Nanobody substitutions against a Hyphomicrobiales mobile element protein

The target is a mobile element protein from Hyphomicrobiales: MPNEPDSDLGGAAQDETAYLESLIREDFERCHPGETLEDLKRRASFSREDRGLLRDWMAIAVSRAAAERAKRSDFNSAA

The starting nanobody, numbered sequentially rather than by an antibody scheme, is: EVQLVESGGGLVQPGGSLRLSCAASGFTIRSYFMSWVRQAPGKGLEWIGRIYFSGYTNYNPSLQSLVTISRDNSKNTLYLQMNSLRAEDTATYYCARESDYTIELGYWGQGTTVTVSS

Modelled complex:
Amino acid sequence: MPNEPDSDLGGAAQDETAYLESLIREDFERCHPGETLEDLKRRASFSREDRGLLRDWMAIAVSRAAAERAKRSDFNSAA
Amino acid sequence: EVQLVESGGGLVQPGGSLRLSCAASGFTIRSYFMSWVRQAPGKGLEWIGRIYFSGYTNYNPSLQSLVTISRDNSKNTLYLQMNSLRAEDTATYYCARESDYTIELGYWGQGTTVTVSS
């Protein structure tokens, strides 16, 4: 069945980034007490090691987003 | 099948050093956050540290001067180097693949026992 085909696909890269960050923010802060994801993002602009750490967390976020999409796809197929 | 097998435990003198190994199969360790955790007899679990995809390491502050986590991606093996061991470091040491990036939900090995005898 067709979904609203355009609602999620616009050039809203910043909205997608915010969504991805929301998927990992709590876990990042648990793993790095006293630090926010925004602190890491700031350091990543000038630190190769912190850029690597940020990429690691964003890769987790992408994996979580993909898992959520798979759940929706399975739900829709069952209907 | 996911498996984690720790080895290298044993009896060590106070002040000594020991390197533990964790051989992983069924997955690629570079693709997961990996942790070391220990449990002393009659006590709760104590997190030691974690290695991230990029090789970044983060440690329990109380242990960070005594331990180093590393890995060999070509051997799919995680390592824990421990130095200046004390009697209170006597414990069973586990490696874990983090699941949902919480230590409590990960896959765990069987553990390897370290006894620091004075």

Every structure and binding effect described here is a computational prediction, not a measurement.

The first mutant combines Y52G and N58T in the binder's CDR2 with Y101G in CDR3. The starting design has no reliable placement on the target, so the old residues' contacts are unknown. Binding-wise, the variant is predicted to be impaired. It cannot be placed either. Trading tyrosines for glycines removes aromatic surface and may loosen the loops, though no single substitution can be blamed.

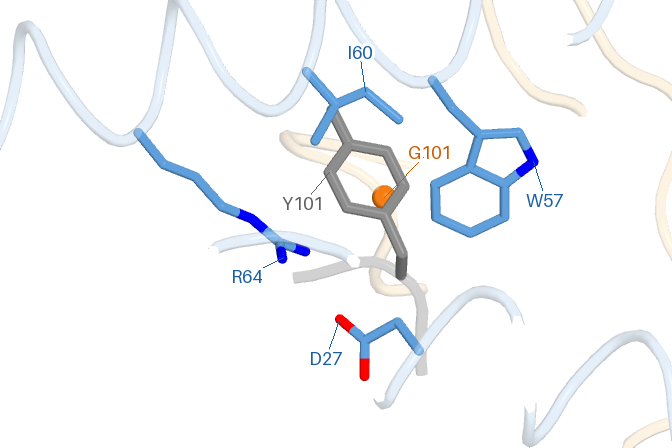
Y101G is shown near target Asp27, Trp57, Ile60 and Arg64, with the old side chain gray, the new residue orange and target residues blue. In every panel, a dashed line is a polar contact in that particular model; only those that persist from model to model count as bonds in the text.

S54D puts a negative charge in place of a small CDR2 hydroxyl whose partners are likewise unknown. In our computational screen, S54D is predicted to weaken binding. The modelled complex remains too uncertain to say why.

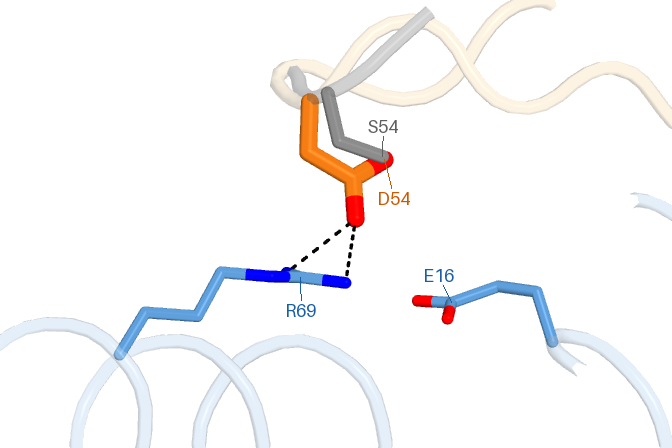
S54D is shown with target Glu16 and Arg69, the old binder overlaid on the new pose.

Y56F removes the hydroxyl from a CDR2 tyrosine, again with no contacts to go on. Relative to the parent sequence, still the starting design, it is likely neutral for predicted binding. No dependable interface emerges, but the hydroxyl seems to matter little in this background.

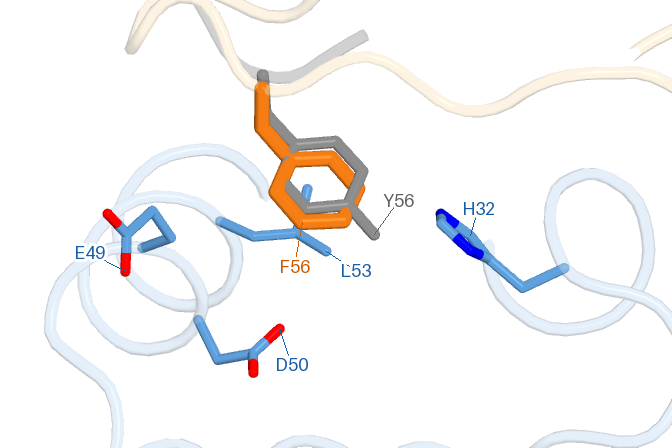
Y56F is shown near target His32, Glu49, Asp50 and Leu53.

Y52F and Y101F make the same change in CDR2 and CDR3, at tyrosines with no assigned partners. This variant is one to drop, as it is predicted to bind the target worse. Its placement is unresolved. Since both rings survive, at least one of the hydroxyls may be useful.

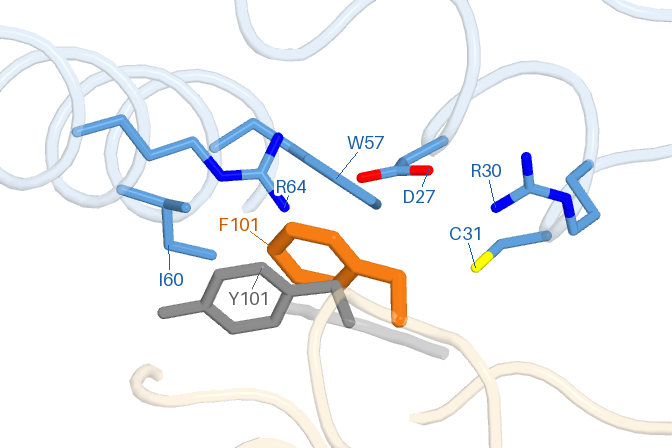
Y101F is shown near target Asp27, Arg30, Cys31, Trp57, Ile60 and Arg64.

D100F and I103M replace an acid and a branched hydrophobic residue in CDR3, neither with known contacts. Predicted binding is improved, and this mutant becomes the parent sequence. The binder now takes a defined position against the target's helices. Its Phe100 rests on target Ile60 and makes a backbone hydrogen bond to Arg64, while its Met103 lies against target Asp27 and Trp57. The nonpolar surface around Trp57 and Ile60 plausibly suits a more hydrophobic loop, although the credit cannot be divided between the substitutions.

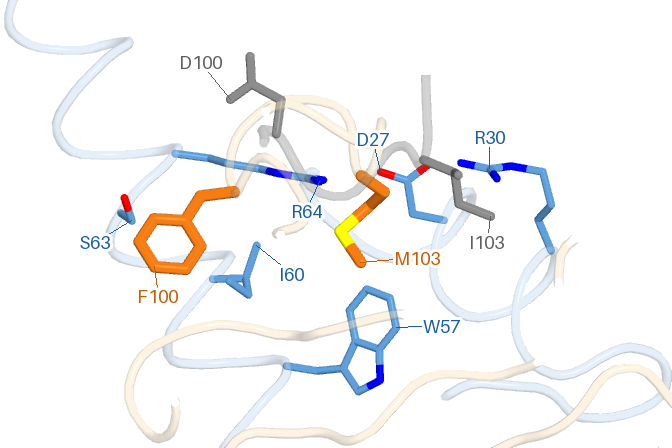
D100F and I103M are shown with target Asp27, Trp57, Ile60, Ser63 and Arg64, the old binder overlaid on the new pose.

Y101L changes a CDR3 tyrosine that now lies against target Arg64 and Ala67, with a backbone hydrogen bond to Arg64. In our screen, Y101L is predicted to strengthen binding, and it is carried forward. The leucine keeps both interactions with Arg64 and gives up Ala67. These contacts do not explain the gain, though a smaller nonpolar side chain may fit more easily along the arginine.

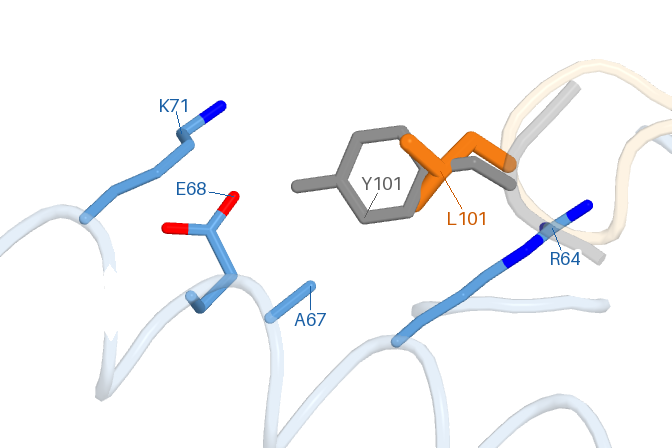
Y101L is shown beside target Arg64, Ala67, Glu68 and Lys71.

The next mutant combines Y52F, F53L and T102S. Binder Tyr52 hydrogen-bonds to target His32 and nestles among His32, Leu53, Asp56 and Trp57. Binder Phe53 covers target Asp56, Ala59 and Ile60, with a backbone hydrogen bond to Asp56, while binder Thr102 only grazes target Asp27 and Arg64. Relative to the parent sequence, the combination is expected to be highly detrimental to binding. The binder loses its defined position. A likely contributor is that phenylalanine cannot make the hydrogen bond to His32, but the other substitutions may share the blame.

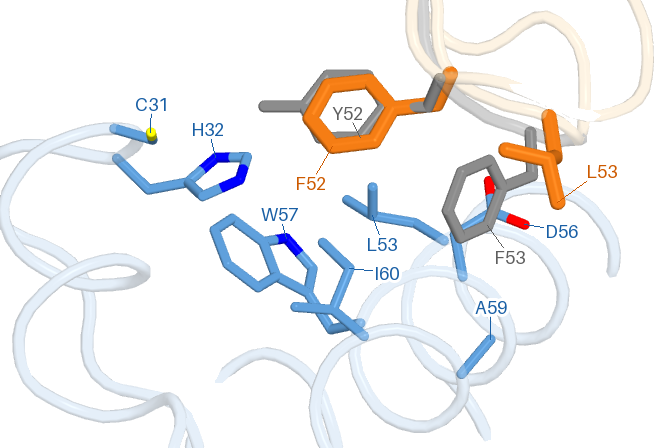
Y52F and F53L are shown among target His32, Leu53, Asp56, Trp57, Ala59 and Ile60.

F53M replaces the CDR2 ring over target Asp56, Ala59 and Ile60 with a flexible thioether. The prediction is no real gain, no real loss, and the parent sequence stays. The methionine touches only Asp56, without the backbone hydrogen bond, and binder Arg50 loses contact with target Cys31. The ring's broader coverage therefore seems dispensable when methionine takes its place.

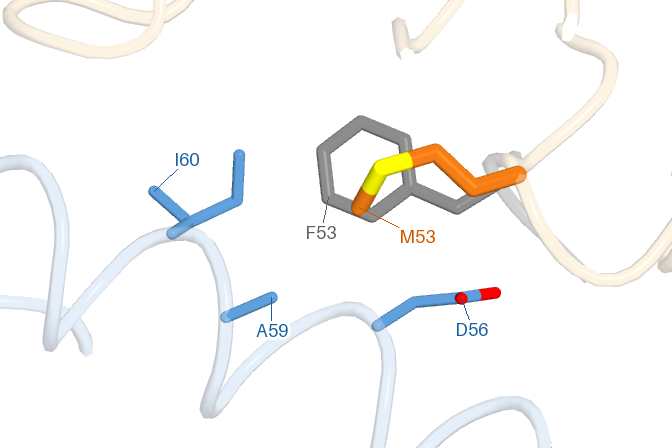
F53M is shown against target Asp56, Ala59 and Ile60.

S54K alters a CDR2 serine that sits against target Gly52 and hydrogen-bonds to Asp56 through both backbone and side chain. Binding-wise, the variant is predicted to be severely impaired. No trustworthy arrangement remains. Lysine could in principle pair with the aspartate, but it is probably too long for so close an approach. Aspartate also fared worse here in the starting design, suggesting that a small hydroxyl suits the site better than either charge.

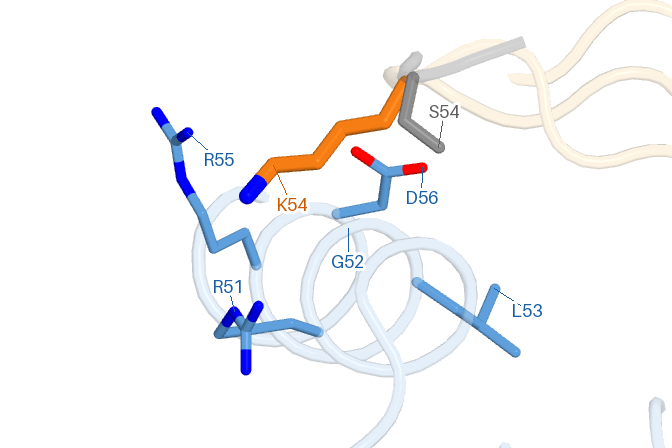
S54K is overlaid on the parent's pose beside target Arg51, Gly52, Leu53, Arg55 and Asp56.

T102R lengthens and charges the CDR3 residue that brushes target Asp27 and Arg64. Our screen predicts that it weakens binding. The new arginine only skims Arg64 and forms no salt bridge with Asp27. Binder Leu101 loses its backbone hydrogen bond to Arg64, and binder Arg50 comes away from target Cys31. Placing a positive charge beside the target's arginine may push the loop out of position.

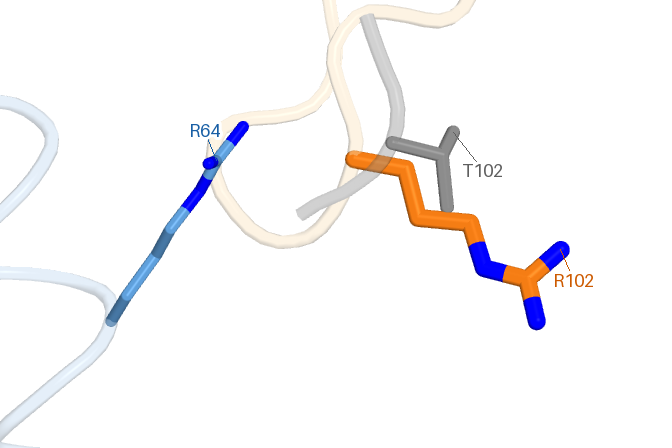
T102R is shown next to target Arg64.

F53T and F100W are made together. In the parent sequence, Phe53 covers target Asp56, Ala59 and Ile60, while Phe100 now leans on target Ser63 and retains its backbone bond to Arg64. The pair is likely detrimental to modelled binding. Tryptophan reproduces the contacts of Phe100, whereas threonine hydrogen-bonds to Asp56 but supplies none of the old packing. That points toward lost nonpolar contact at binder position 53, without excluding a cost from the larger ring.

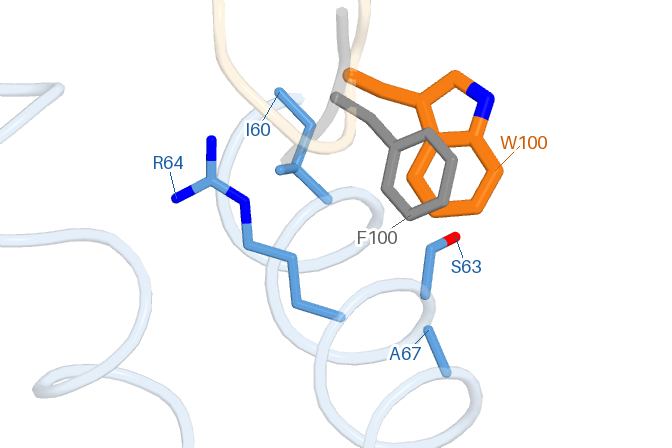
F100W is shown near target Ile60, Ser63, Arg64 and Ala67.

R50Y, L101R and T102W change the CDR2 arginine touching target Cys31, the CDR3 leucine lying along target Arg64, and the lightly engaged threonine next to that leucine. The variant is a drop, predicted to bind the target far worse. It has no settled position from which to read contacts. Added bulk, positive charge near Arg64 and loss of the binder's Arg50 are all possible causes.

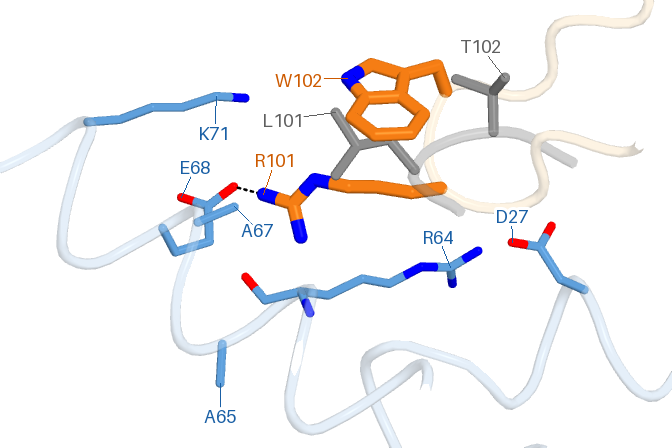
L101R and T102W are shown with target Asp27, Arg64, Ala67, Glu68 and Lys71.

F100V shrinks the CDR3 residue that meets target Ser63 and bonds through its backbone to Arg64. Binding-wise, the variant is essentially unchanged in the prediction, so phenylalanine stays. Valine keeps the backbone bond and contacts target Ile60 instead of Ser63. A modest hydrophobic side chain appears sufficient here.

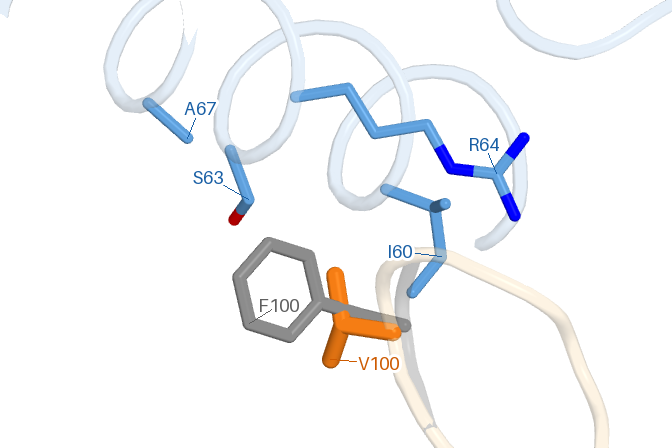
F100V is shown near target Ile60, Ser63, Arg64 and Ala67.

Y52R replaces the CDR2 tyrosine that hydrogen-bonds to target His32 and fits against Leu53, Asp56 and Trp57. In our computational screen, it is predicted to weaken binding sharply. The binder can no longer be placed reliably. Despite the nearby aspartate, a flexible, charged side chain seems a poor stand-in for a ring in this partly hydrophobic site.

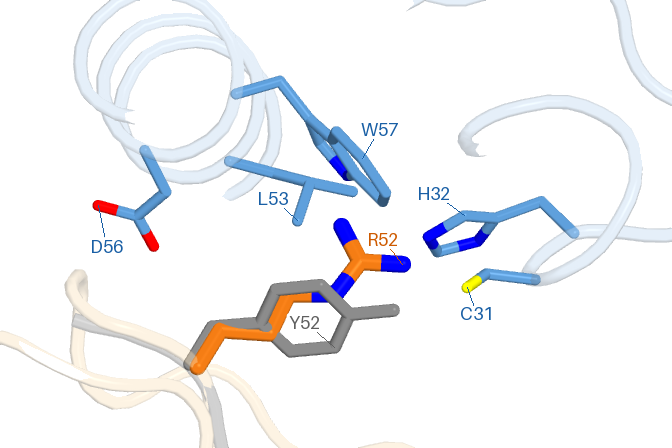
Y52R is overlaid on the parent's pose among target Cys31, His32, Leu53, Asp56 and Trp57.

Another mutant joins F53M with R30S in CDR1 and G106D in CDR3. Binder Phe53 contacts target Asp56, Ala59 and Ile60, while binder Arg30 and Gly106 have no lasting contact. Relative to the parent sequence, the set is expected to be beneficial for binding, and all three substitutions are kept. Met53 touches target Asp56 and holds the backbone bond to it, and Ser30 and Asp106 remain unengaged. Binder Tyr52 loses contact with target Asp56, as does binder Phe100 with target Ser63. The contacts do not account for the gain. Since F53M alone was neutral, the other changes probably contribute, perhaps through loop shape or overall charge.

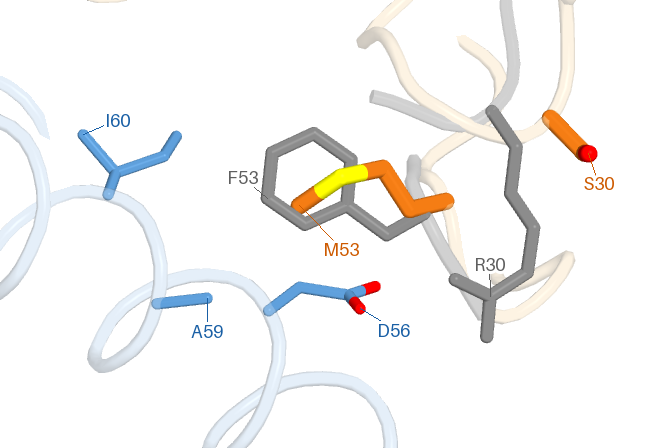
F53M and R30S are shown with target Asp56, Ala59 and Ile60.

F33V trims a CDR1 ring that presses on target Asp56, Trp57 and Ile60. This variant is a keeper, predicted to bind the target far better, and becomes the parent sequence. The valine itself scarcely reaches Ile60. However, binder Tyr52 regains target Asp56 and adds a hydrogen bond to Trp57, and binder Met103 reaches target Cys31, although binder Met53 loses its backbone bond to Asp56. The phenylalanine may have acted as a wedge, touching the target while keeping its neighbors from seating fully.

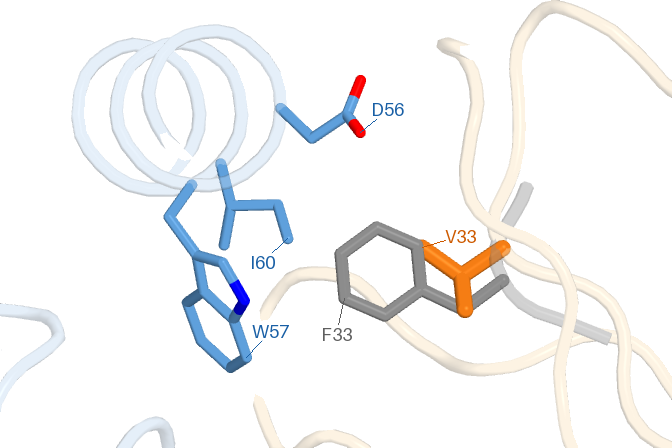
F33V is shown facing target Asp56, Trp57 and Ile60.

Y52N puts a short amide in place of the CDR2 tyrosine, which now hydrogen-bonds to target His32 and Trp57 and also contacts Leu53 and Asp56. Predicted binding is greatly impaired. The complex becomes uncertain. Asparagine can form hydrogen bonds, but presumably lacks the reach and flat surface needed to fill this site.

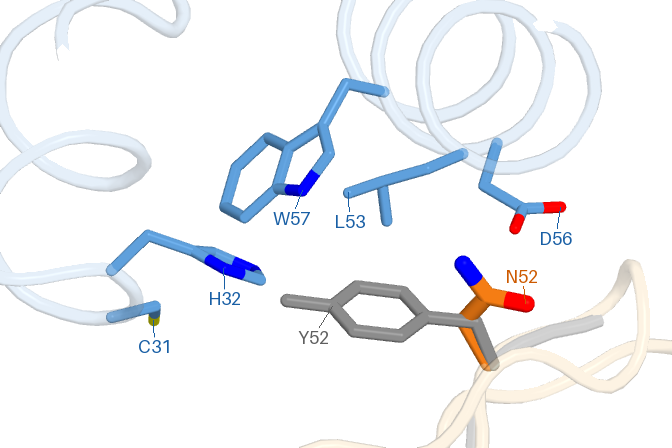
Y52N is overlaid on the parent's pose among target Cys31, His32, Leu53, Asp56 and Trp57.

R50K keeps the positive charge of the CDR2 residue lying against target Cys31. In our screen, it is predicted to weaken binding greatly. No well-defined complex remains. The Cys31 contact alone does not explain this, since the F53M single mutant lost it without penalty. Arginine's length or flat guanidinium group may help shape the binding surface.

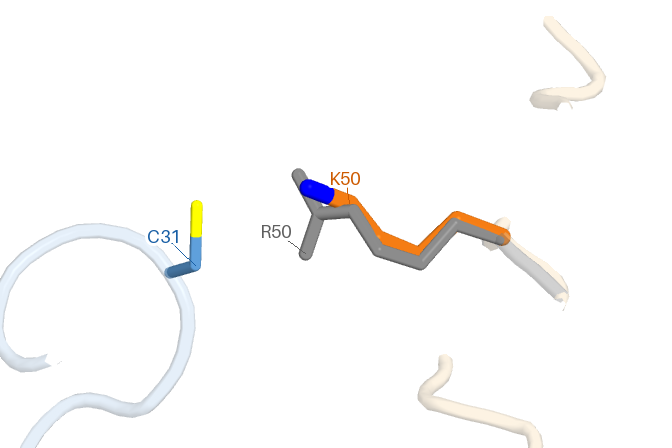
R50K is overlaid on the parent's pose beside target Cys31.

The best design overall carries R30S, F33V, F53M, D100F, Y101L, I103M and G106D. It has a confidently modelled interface and is predicted to bind far better than the start: EVQLVESGGGLVQPGGSLRLSCAASGFTISSYVMSWVRQAPGKGLEWIGRIYMSGYTNYNPSLQSLVTISRDNSKNTLYLQMNSLRAEDTATYYCARESFLTMELDYWGQGTTVTVSS

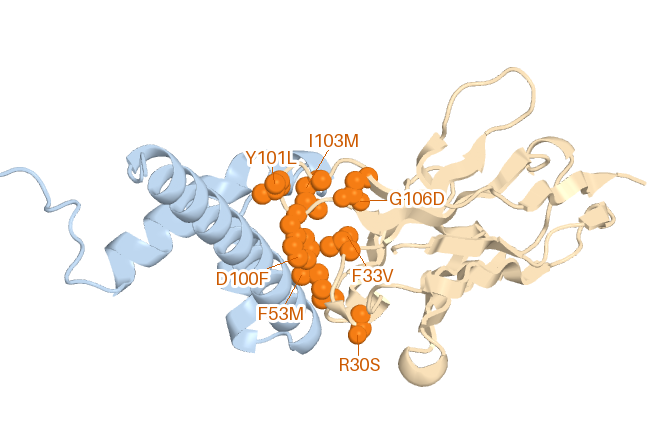
The final complex is shown with the target pale blue, the binder pale orange and side chains that differ from the start as orange spheres.

The predictions favor a binder whose CDR2 is built around Tyr52, with its ring among target His32, Leu53, Asp56 and Trp57 and hydrogen bonds to His32 and Trp57. They also favor a small serine at binder position 54, bonded to target Asp56, and arginine at 50, against target Cys31. Binder position 53 accepts phenylalanine or methionine over target Asp56 and Ile60. Alongside these, binder Tyr56 meets target Glu49 and Leu53, and binder Asn58 touches target His32 and bonds to the backbone of Cys31, though the needs of these two positions are little tested.

In CDR3, the predictions favor hydrophobic side chains: phenylalanine or valine at 100, near target Ile60 with a backbone bond to Arg64; leucine at 101, along Arg64; and methionine at 103, across target Asp27, Cys31, Trp57 and Ile60. In CDR1, they strongly prefer valine to phenylalanine at 33, even though valine touches less of the target. They argue against replacing the binder's Tyr52 or Arg50, putting a charge at its position 54, or placing arginine at its position 102, beside the target's Arg64.